# Nanobody substitutions at the interface with a Nif11 domain-containing protein

The target is the Nif11 domain-containing protein from *Synechococcus elongatus*.

Target sequence: MSQEQECRFVERVLNARLRQVGQQISAAEVESLLALSEIQRLIQMGYQFCDRLQQFASSQQRPPLDCLGEVALSCGMPADLGIAAYETLTAPRPHSIP

Starting nanobody, numbered sequentially rather than by an antibody scheme: EVQLVESGGGLVQPGGSLRLSCAASGFEIQWQQESWVRQAPGKGLEWIGTINYPHQMWYNPSLKSLVTISRDNSKNTLYLQMNSLRAEDTATYYCAAVNPYKNSKDINWRTYWGQGTTVTVSS

This is the structural model for those sequences.
Amino acid sequence: MSQEQECRFVERVLNARLRQVGQQISAAEVESLLALSEIQRLIQMGYQFCDRLQQFASSQQRPPLDCLGEVALSCGMPADLGIAAYETLTAPRPHSIP
Amino acid sequence: EVQLVESGGGLVQPGGSLRLSCAASGFEIQWQQESWVRQAPGKGLEWIGTINYPHQMWYNPSLKSLVTISRDNSKNTLYLQMNSLRAEDTATYYCAAVNPYKNSKDINWRTYWGQGTTVTVSS
Repeated sequence: MSQEQECRFVERVLNARLRQVGQQISAAEVESLLALSEIQRLIQMGYQFCDRLQQFASSQQRPPLDCLGEVALSCGMPADLGIAAYETLTAPRPHSIP
Repeated sequence: EVQLVESGGGLVQPGGSLRLSCAASGFEIQWQQESWVRQAPGKGLEWIGTINYPHQMWYNPSLKSLVTISRDNSKNTLYLQMNSLRAEDTATYYCAAVNPYKNSKDINWRTYWGQGTTVTVSS
């Protein structure tokens, strides 16, 4: 997993929360925050969610995205954060420049 | 203070329908994640479904044909519509909310639960 994927995850989570108060954060601002222990803990929660989602989905023989609501509840994690984690931290790179 | 209060439980005949309500206070449900969960007597928790902003919904595949989750944002209330009820649907029904804070800077999420409302399906 790359720091680029972690930045996109953090950017999505923070912007989802900041939008509720009419604010936003840029990608450059997110990069400056990555060293903060709270941000690193958020990233670890994202990885842990992805692991639990993959394990649960495999045990149910269902696509991971179909299991998000149940796993988010069991983890005590907002589903939008779980979607962000799955789409940024575990998904294959989009078809684009290598 | 975040609070969730379920209501609408009671006795219903098999084949009947019932709508449960979950009144939320201390946060606006339209921006958050809410779930319904039930617990039959002597059994573990069974997840029914989850609704999230803006309109994402997930349902337990075994219950999907029987239940519908919705929200009325003007009343700050979550609903569970249940149809074609059976004796095995007898349970205490709980609503839950994850991350019900208005402060978007808080990244320590937690789950809040109501006290539950009891549904008995019996002839």

All structures are computer models, and the effects on binding are predicted from their interfaces rather than measured.

## The tryptophans of CDR2 and CDR3

With tyrosine in place of Trp58 in the binder's CDR2, the variant ranks far lower than its parent, the starting design. Trp58 lies against target Asp66, Leu68, Gly69, Ala79 and Ile83 and forms a hydrogen bond to the backbone of Leu65. The variant cannot be placed reliably on the target, so its contacts are unknown. Tyrosine is aromatic too, but its single ring probably cannot match the breadth and hydrogen-bond geometry of the indole.

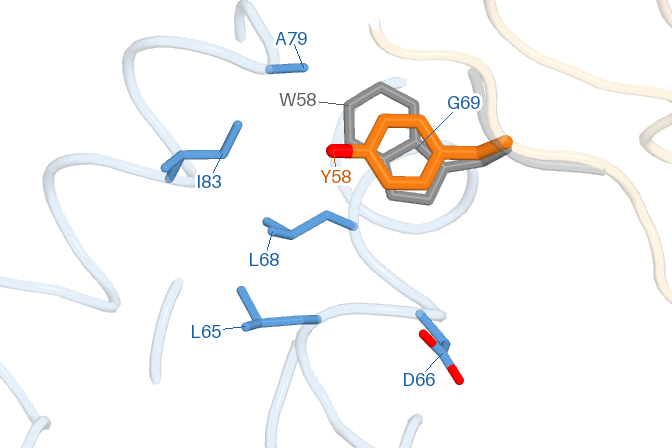
Tyrosine (orange) in place of Trp58 (gray), overlaid on the parent's pose, with target Leu65, Asp66, Leu68, Gly69, Ala79 and Ile83 in blue. These views use one predicted model apiece and draw its polar contacts as dashes; a bond that most other predictions lack is treated as absent in the text.

Serine in place of Trp58 also has a strongly negative predicted effect. No dependable arrangement of the complex emerges. Serine can donate a hydrogen bond, but it is presumably much too short to span the surface from target Leu65 to Ile83. The parent keeps Trp58.

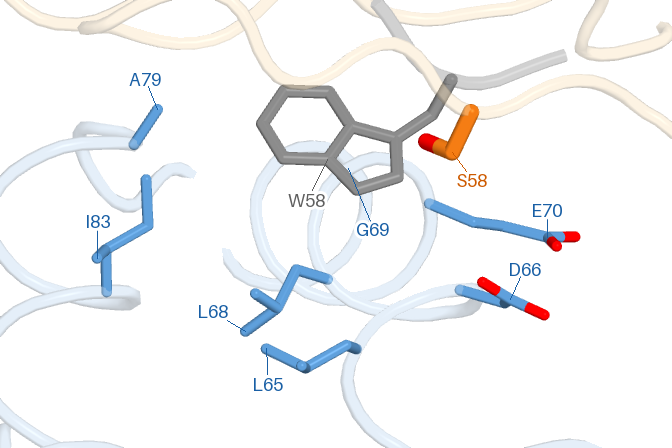
Serine in place of Trp58, with target Leu65, Asp66, Leu68, Gly69, Glu70, Ala79 and Ile83.

The modelled interface deteriorates with glycine in place of Trp109, in CDR3. In the parent, this tryptophan covers a hydrophobic patch formed by target Leu42, Met45, Pro78 and Leu81. The variant's placement is uncertain, but removing the side chain would be expected to uncover that patch and may also loosen the loop.

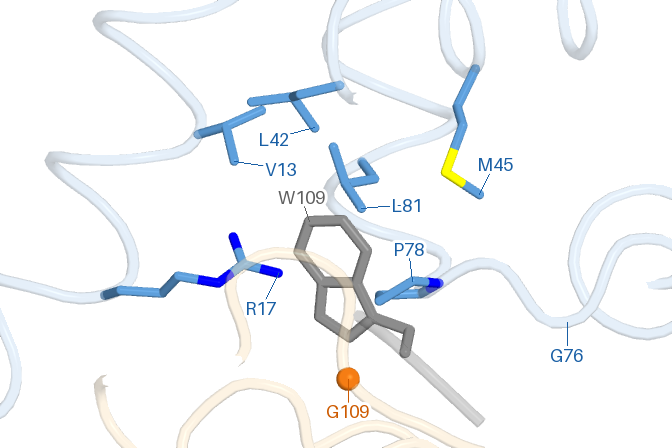
Glycine in place of Trp109, with target residues including Leu42, Met45, Pro78 and Leu81.

## The surface facing target Gly69 to Ala79

A variant carrying leucine in place of Thr111, in CDR3, ranks far lower than the parent. The threonine only grazes target Leu73 and Gly76, and the variant has no reliable position on the target. Such light contacts do not explain so large an effect. One possibility is that threonine's compact, branched shape supports the conformation of the loop.

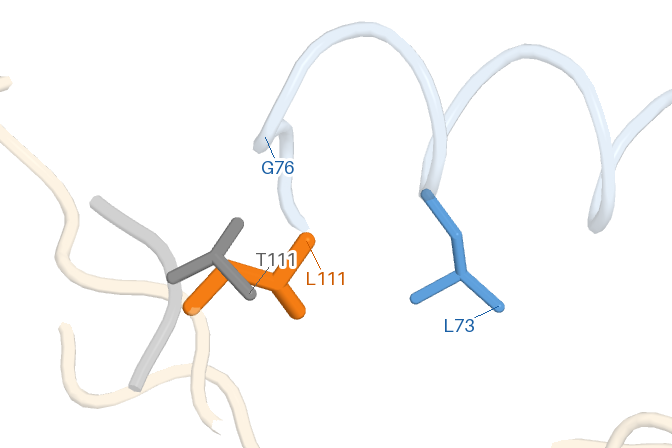
Leucine in place of Thr111, with target Leu73 and Gly76.

For tyrosine in place of Thr50, in CDR2, the predicted effect is strongly negative. Thr50 rests against target Gly69 and hydrogen-bonds to its backbone. Because glycine has no side chain, a partner can approach the helix closely here, and a tyrosine ring plausibly prevents that approach. This is an inference from the parent, since the variant's geometry is unresolved.

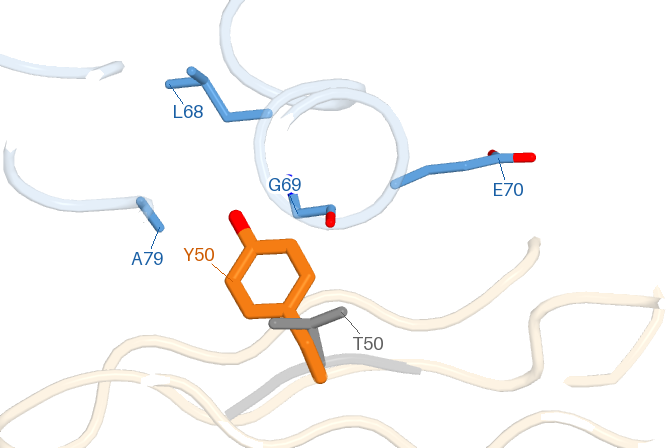
Tyrosine in place of Thr50, overlaid on the parent's pose, with target Leu68, Gly69, Glu70 and Ala79.

Valine in place of Gln33, in CDR1, makes the modelled interface deteriorate sharply. The glutamine contacts target Pro78 and Ala79 and forms a hydrogen bond to the Ala79 backbone. No trustworthy contacts can be assigned to the valine. It cannot make a side-chain hydrogen bond, but shape may matter more: valine branches right beside the main chain and could crowd a site that flexible glutamine can adapt to.

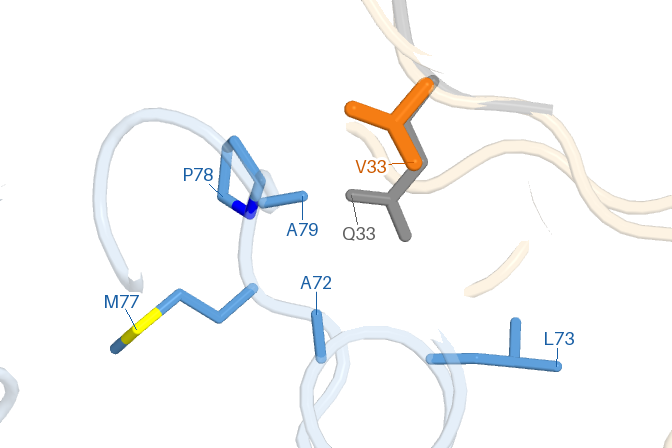
Valine in place of Gln33, overlaid on the parent's pose, with target Ala72, Leu73, Met77, Pro78 and Ala79.

With tyrosine in place of Thr111, the design ranks far lower. The parent's marginal contact with target Leu73 and Gly76 gives way to a complex too uncertain to interpret. Tyrosine retains a hydroxyl group yet fares poorly, as leucine does, which suggests that this CDR3 position depends on threonine's particular shape.

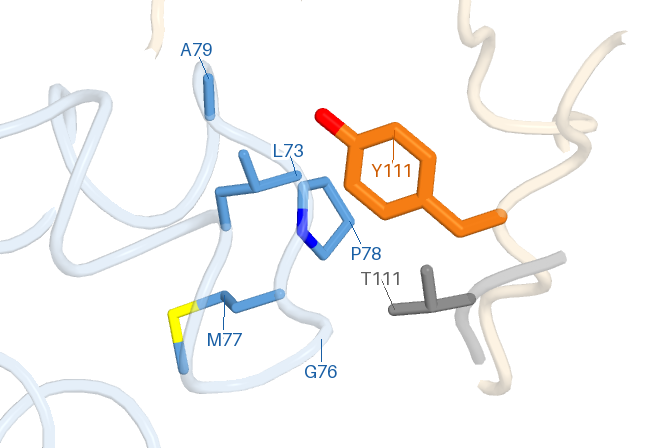
Tyrosine in place of Thr111, with target Leu73, Gly76, Met77, Pro78 and Ala79.

Aspartate in place of Ser35, in CDR1, has a large negative predicted effect. The small, neutral serine sits against target Leu73. Although the variant cannot be positioned with confidence, a likely cost is that a charged carboxylate would have to shed water beside a hydrophobic side chain that offers nothing in return.

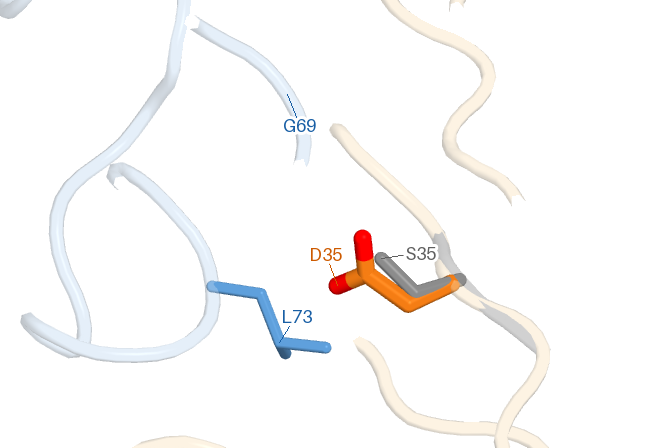
Aspartate in place of Ser35, overlaid on the parent's pose, with target Gly69 and Leu73.

The modelled interface deteriorates greatly when CDR3 carries tryptophan in place of Val98. Valine fits against the target loop formed by Gly76, Met77 and Pro78. The variant yields no credible arrangement, possibly because the indole is too large for the space beside this loop. The starting design remains the parent.

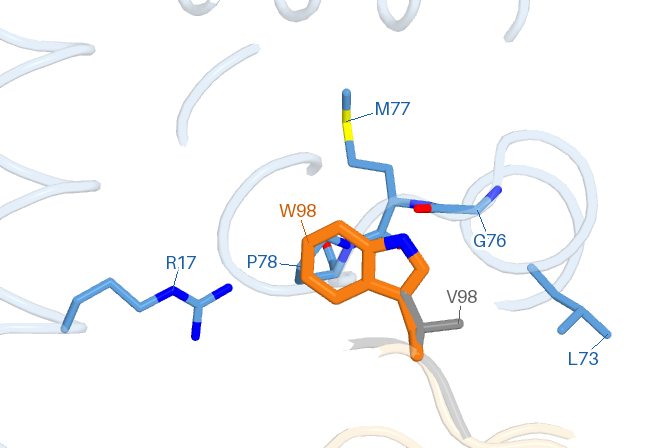
Tryptophan in place of Val98, overlaid on the parent's pose, with target Arg17, Leu73, Gly76, Met77 and Pro78.

## CDR1 and CDR2 beside target Pro78 to Ile83

With tyrosine in place of Gln56, in CDR2, the variant ranks higher than the parent. Glutamine only brushes target Ile83, whereas tyrosine settles against it. An aromatic ring offers a broad nonpolar face to this helical isoleucine, which probably contributes to the gain. The substitution is carried forward, and this variant becomes the parent.

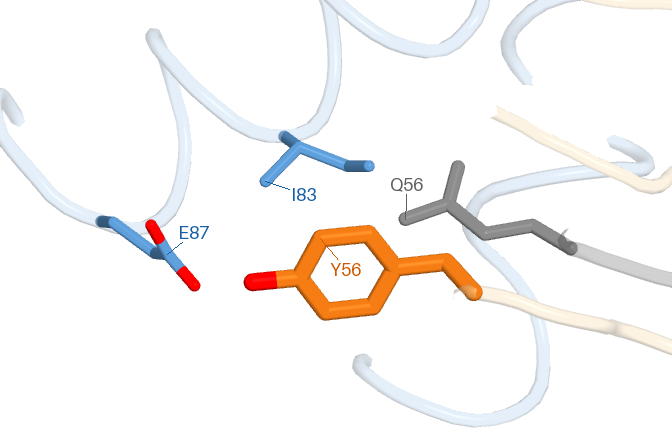
Tyrosine in place of Gln56, with target Ile83 and Glu87.

Glycine in place of Gln33, in CDR1, makes the modelled interface improve greatly. In the parent, the glutamine touches target Pro78 and hydrogen-bonds to the backbone of Ala79, while glycine has no persistent contact with the target. The local contacts therefore do not explain the gain. Taken with the valine result, it suggests that space or backbone freedom is worth more here than the hydrogen bond. The new parent carries both Gly33 and Tyr56.

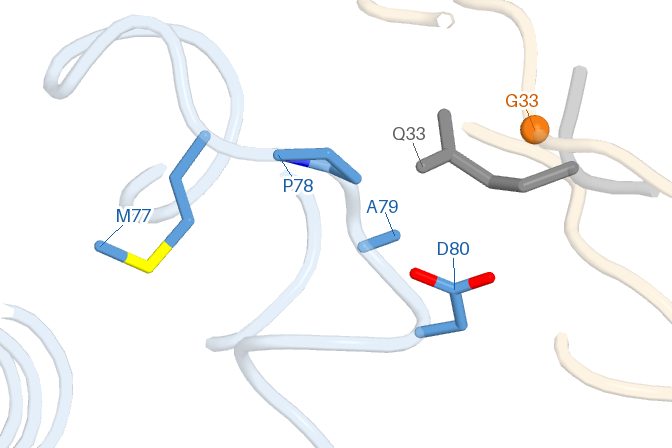
Glycine in place of Gln33, with target Met77, Pro78, Ala79 and Asp80.

## CDR3 near target Arg17 and the Gly76 loop

The predicted effect of asparagine in place of Thr111 is strongly negative. In this parent the threonine makes only glancing contact with target Gly76, and the variant's placement is unreliable. A modest polar side chain thus does as little to replace threonine as leucine or tyrosine did in the starting design. A role in shaping CDR3 would fit all three results, though the contacts do not establish one.

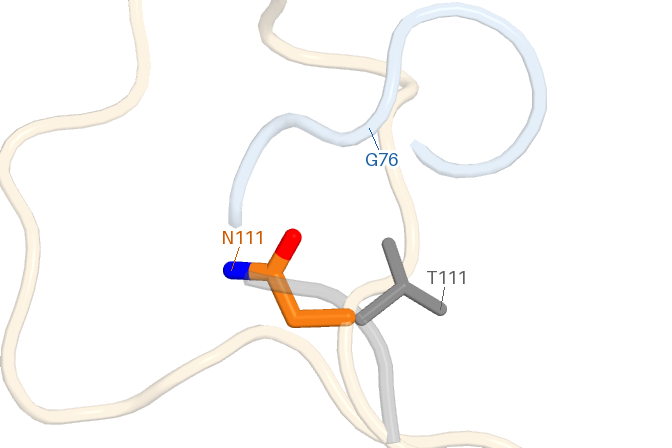
Asparagine in place of Thr111, overlaid on the parent's pose, with target Gly76.

A variant with glycine in place of Val98 ranks far lower. Where valine meets target Gly76, Met77 and Pro78, glycine only skims Pro78. The binder also moves, parting its Ser35 from target Leu73, its Pro100 from target Arg17 and its Ile107 from target Leu42. With both glycine and tryptophan disfavored, a medium-sized hydrophobic side chain appears to seat the binder on this loop.

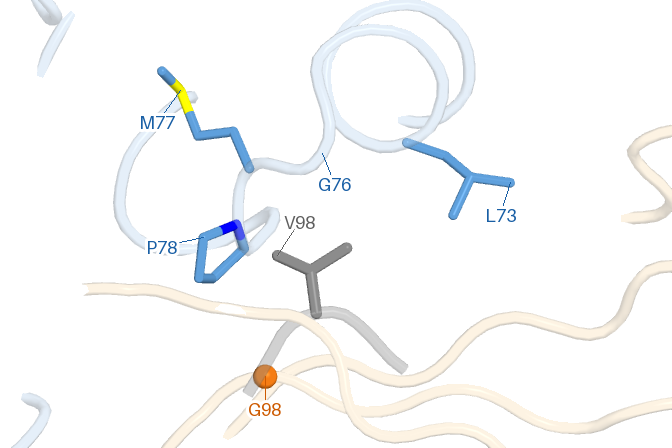
Glycine in place of Val98, with target Leu73, Gly76, Met77 and Pro78.

Serine in place of Pro100, in CDR3, leaves the ranking essentially unchanged. Proline lies against target Arg17, while serine makes only faint contact with Arg17 and Pro78. Neither the rigid ring nor its closer contact seems essential. The substitution is not carried forward.

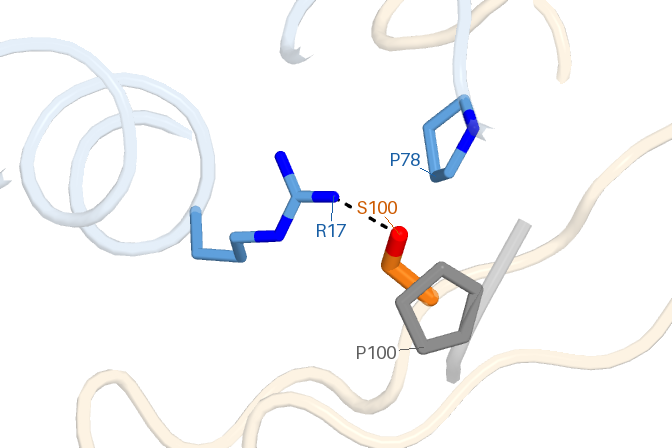
Serine in place of Pro100, with target Arg17 and Pro78.

## The CDR2 residues around binder Trp58

With proline in place of Tyr59, the modelled interface deteriorates severely. Tyrosine just reaches target Arg62, and proline keeps no consistent target contact. The binder changes position, and its Trp109 loses contact with target Leu42. Since the original contact is so light, the likelier cause is the backbone: proline restricts its geometry and removes an amide hydrogen immediately beside binder Trp58.

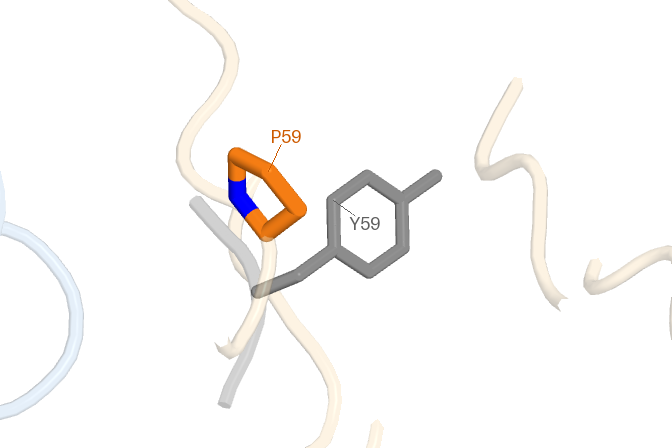
Proline in place of Tyr59, with no target residue near enough to be shown.

Phenylalanine in place of Tyr56 ranks far lower than the parent. Both rings lie against target Ile83, but the variant sits differently on the target, and binder Pro100 no longer meets target Arg17. Contact with Ile83 is apparently not sufficient. The tyrosine hydroxyl seems to matter, although no hydrogen bond to the target is identified for it and the contacts leave its role unexplained. Tyr56 is retained.

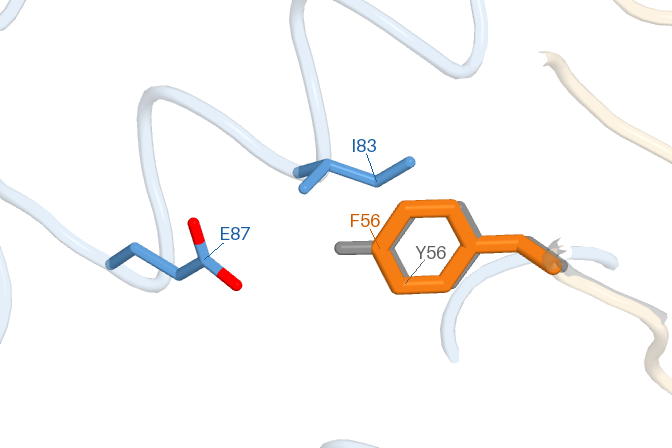
Phenylalanine in place of Tyr56, with target Ile83 and Glu87.

## The interface as a whole

The best design has glycine in place of Gln33 and tyrosine in place of Gln56. It ranks far higher than the starting nanobody, and its interface is predicted with moderate confidence.

Final sequence: EVQLVESGGGLVQPGGSLRLSCAASGFEIQWQGESWVRQAPGKGLEWIGTINYPHYMWYNPSLKSLVTISRDNSKNTLYLQMNSLRAEDTATYYCAAVNPYKNSKDINWRTYWGQGTTVTVSS

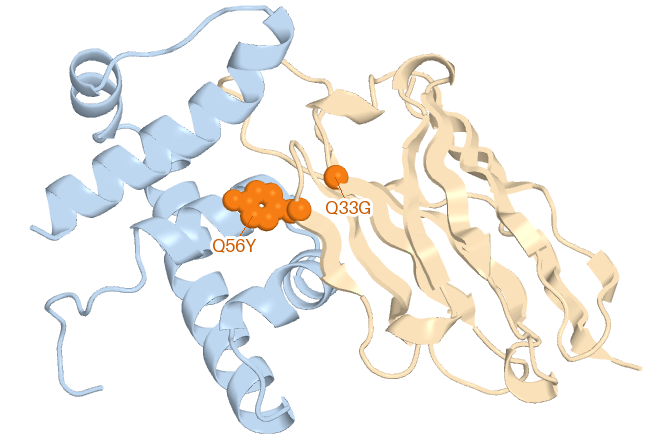
The final complex, with the target in pale blue, the binder in pale orange and the substituted positions 33 and 56 as orange spheres.

The predictions favor a binder built around two tryptophans: Trp58 spanning target Leu65 to Ile83, and Trp109 covering target Leu42, Met45, Pro78 and Leu81. Nearby they favor compact, uncharged side chains, with Ser35 against target Leu73, Thr50 against target Gly69 and Val98 against the target's Gly76 loop. Among the residues tried, glycine is preferred at binder position 33, tyrosine at 56 and threonine at 111, while position 100 accepts proline or serine.

Other contacts in the final model are untested by substitution. Binder Trp31, Gln32 and Tyr53 meet the target's Arg19 and Gln20 region, and binder Ile107 meets target Glu38, Arg41 and Leu42. From the framework, Trp47 lies against target Gly69 and Glu70, and Pro61 against target Arg62.

In the binder, the predictions disfavor shrinking Trp58 or Trp109, placing a large ring at 50 or 98, and removing the side chain at 98. They also weigh against aspartate at 35, valine at 33, proline at 59 and loss of the hydroxyl at 56. Thr111 and Tyr59 suggest a further caution: a residue that hardly meets the target may still be costly to replace.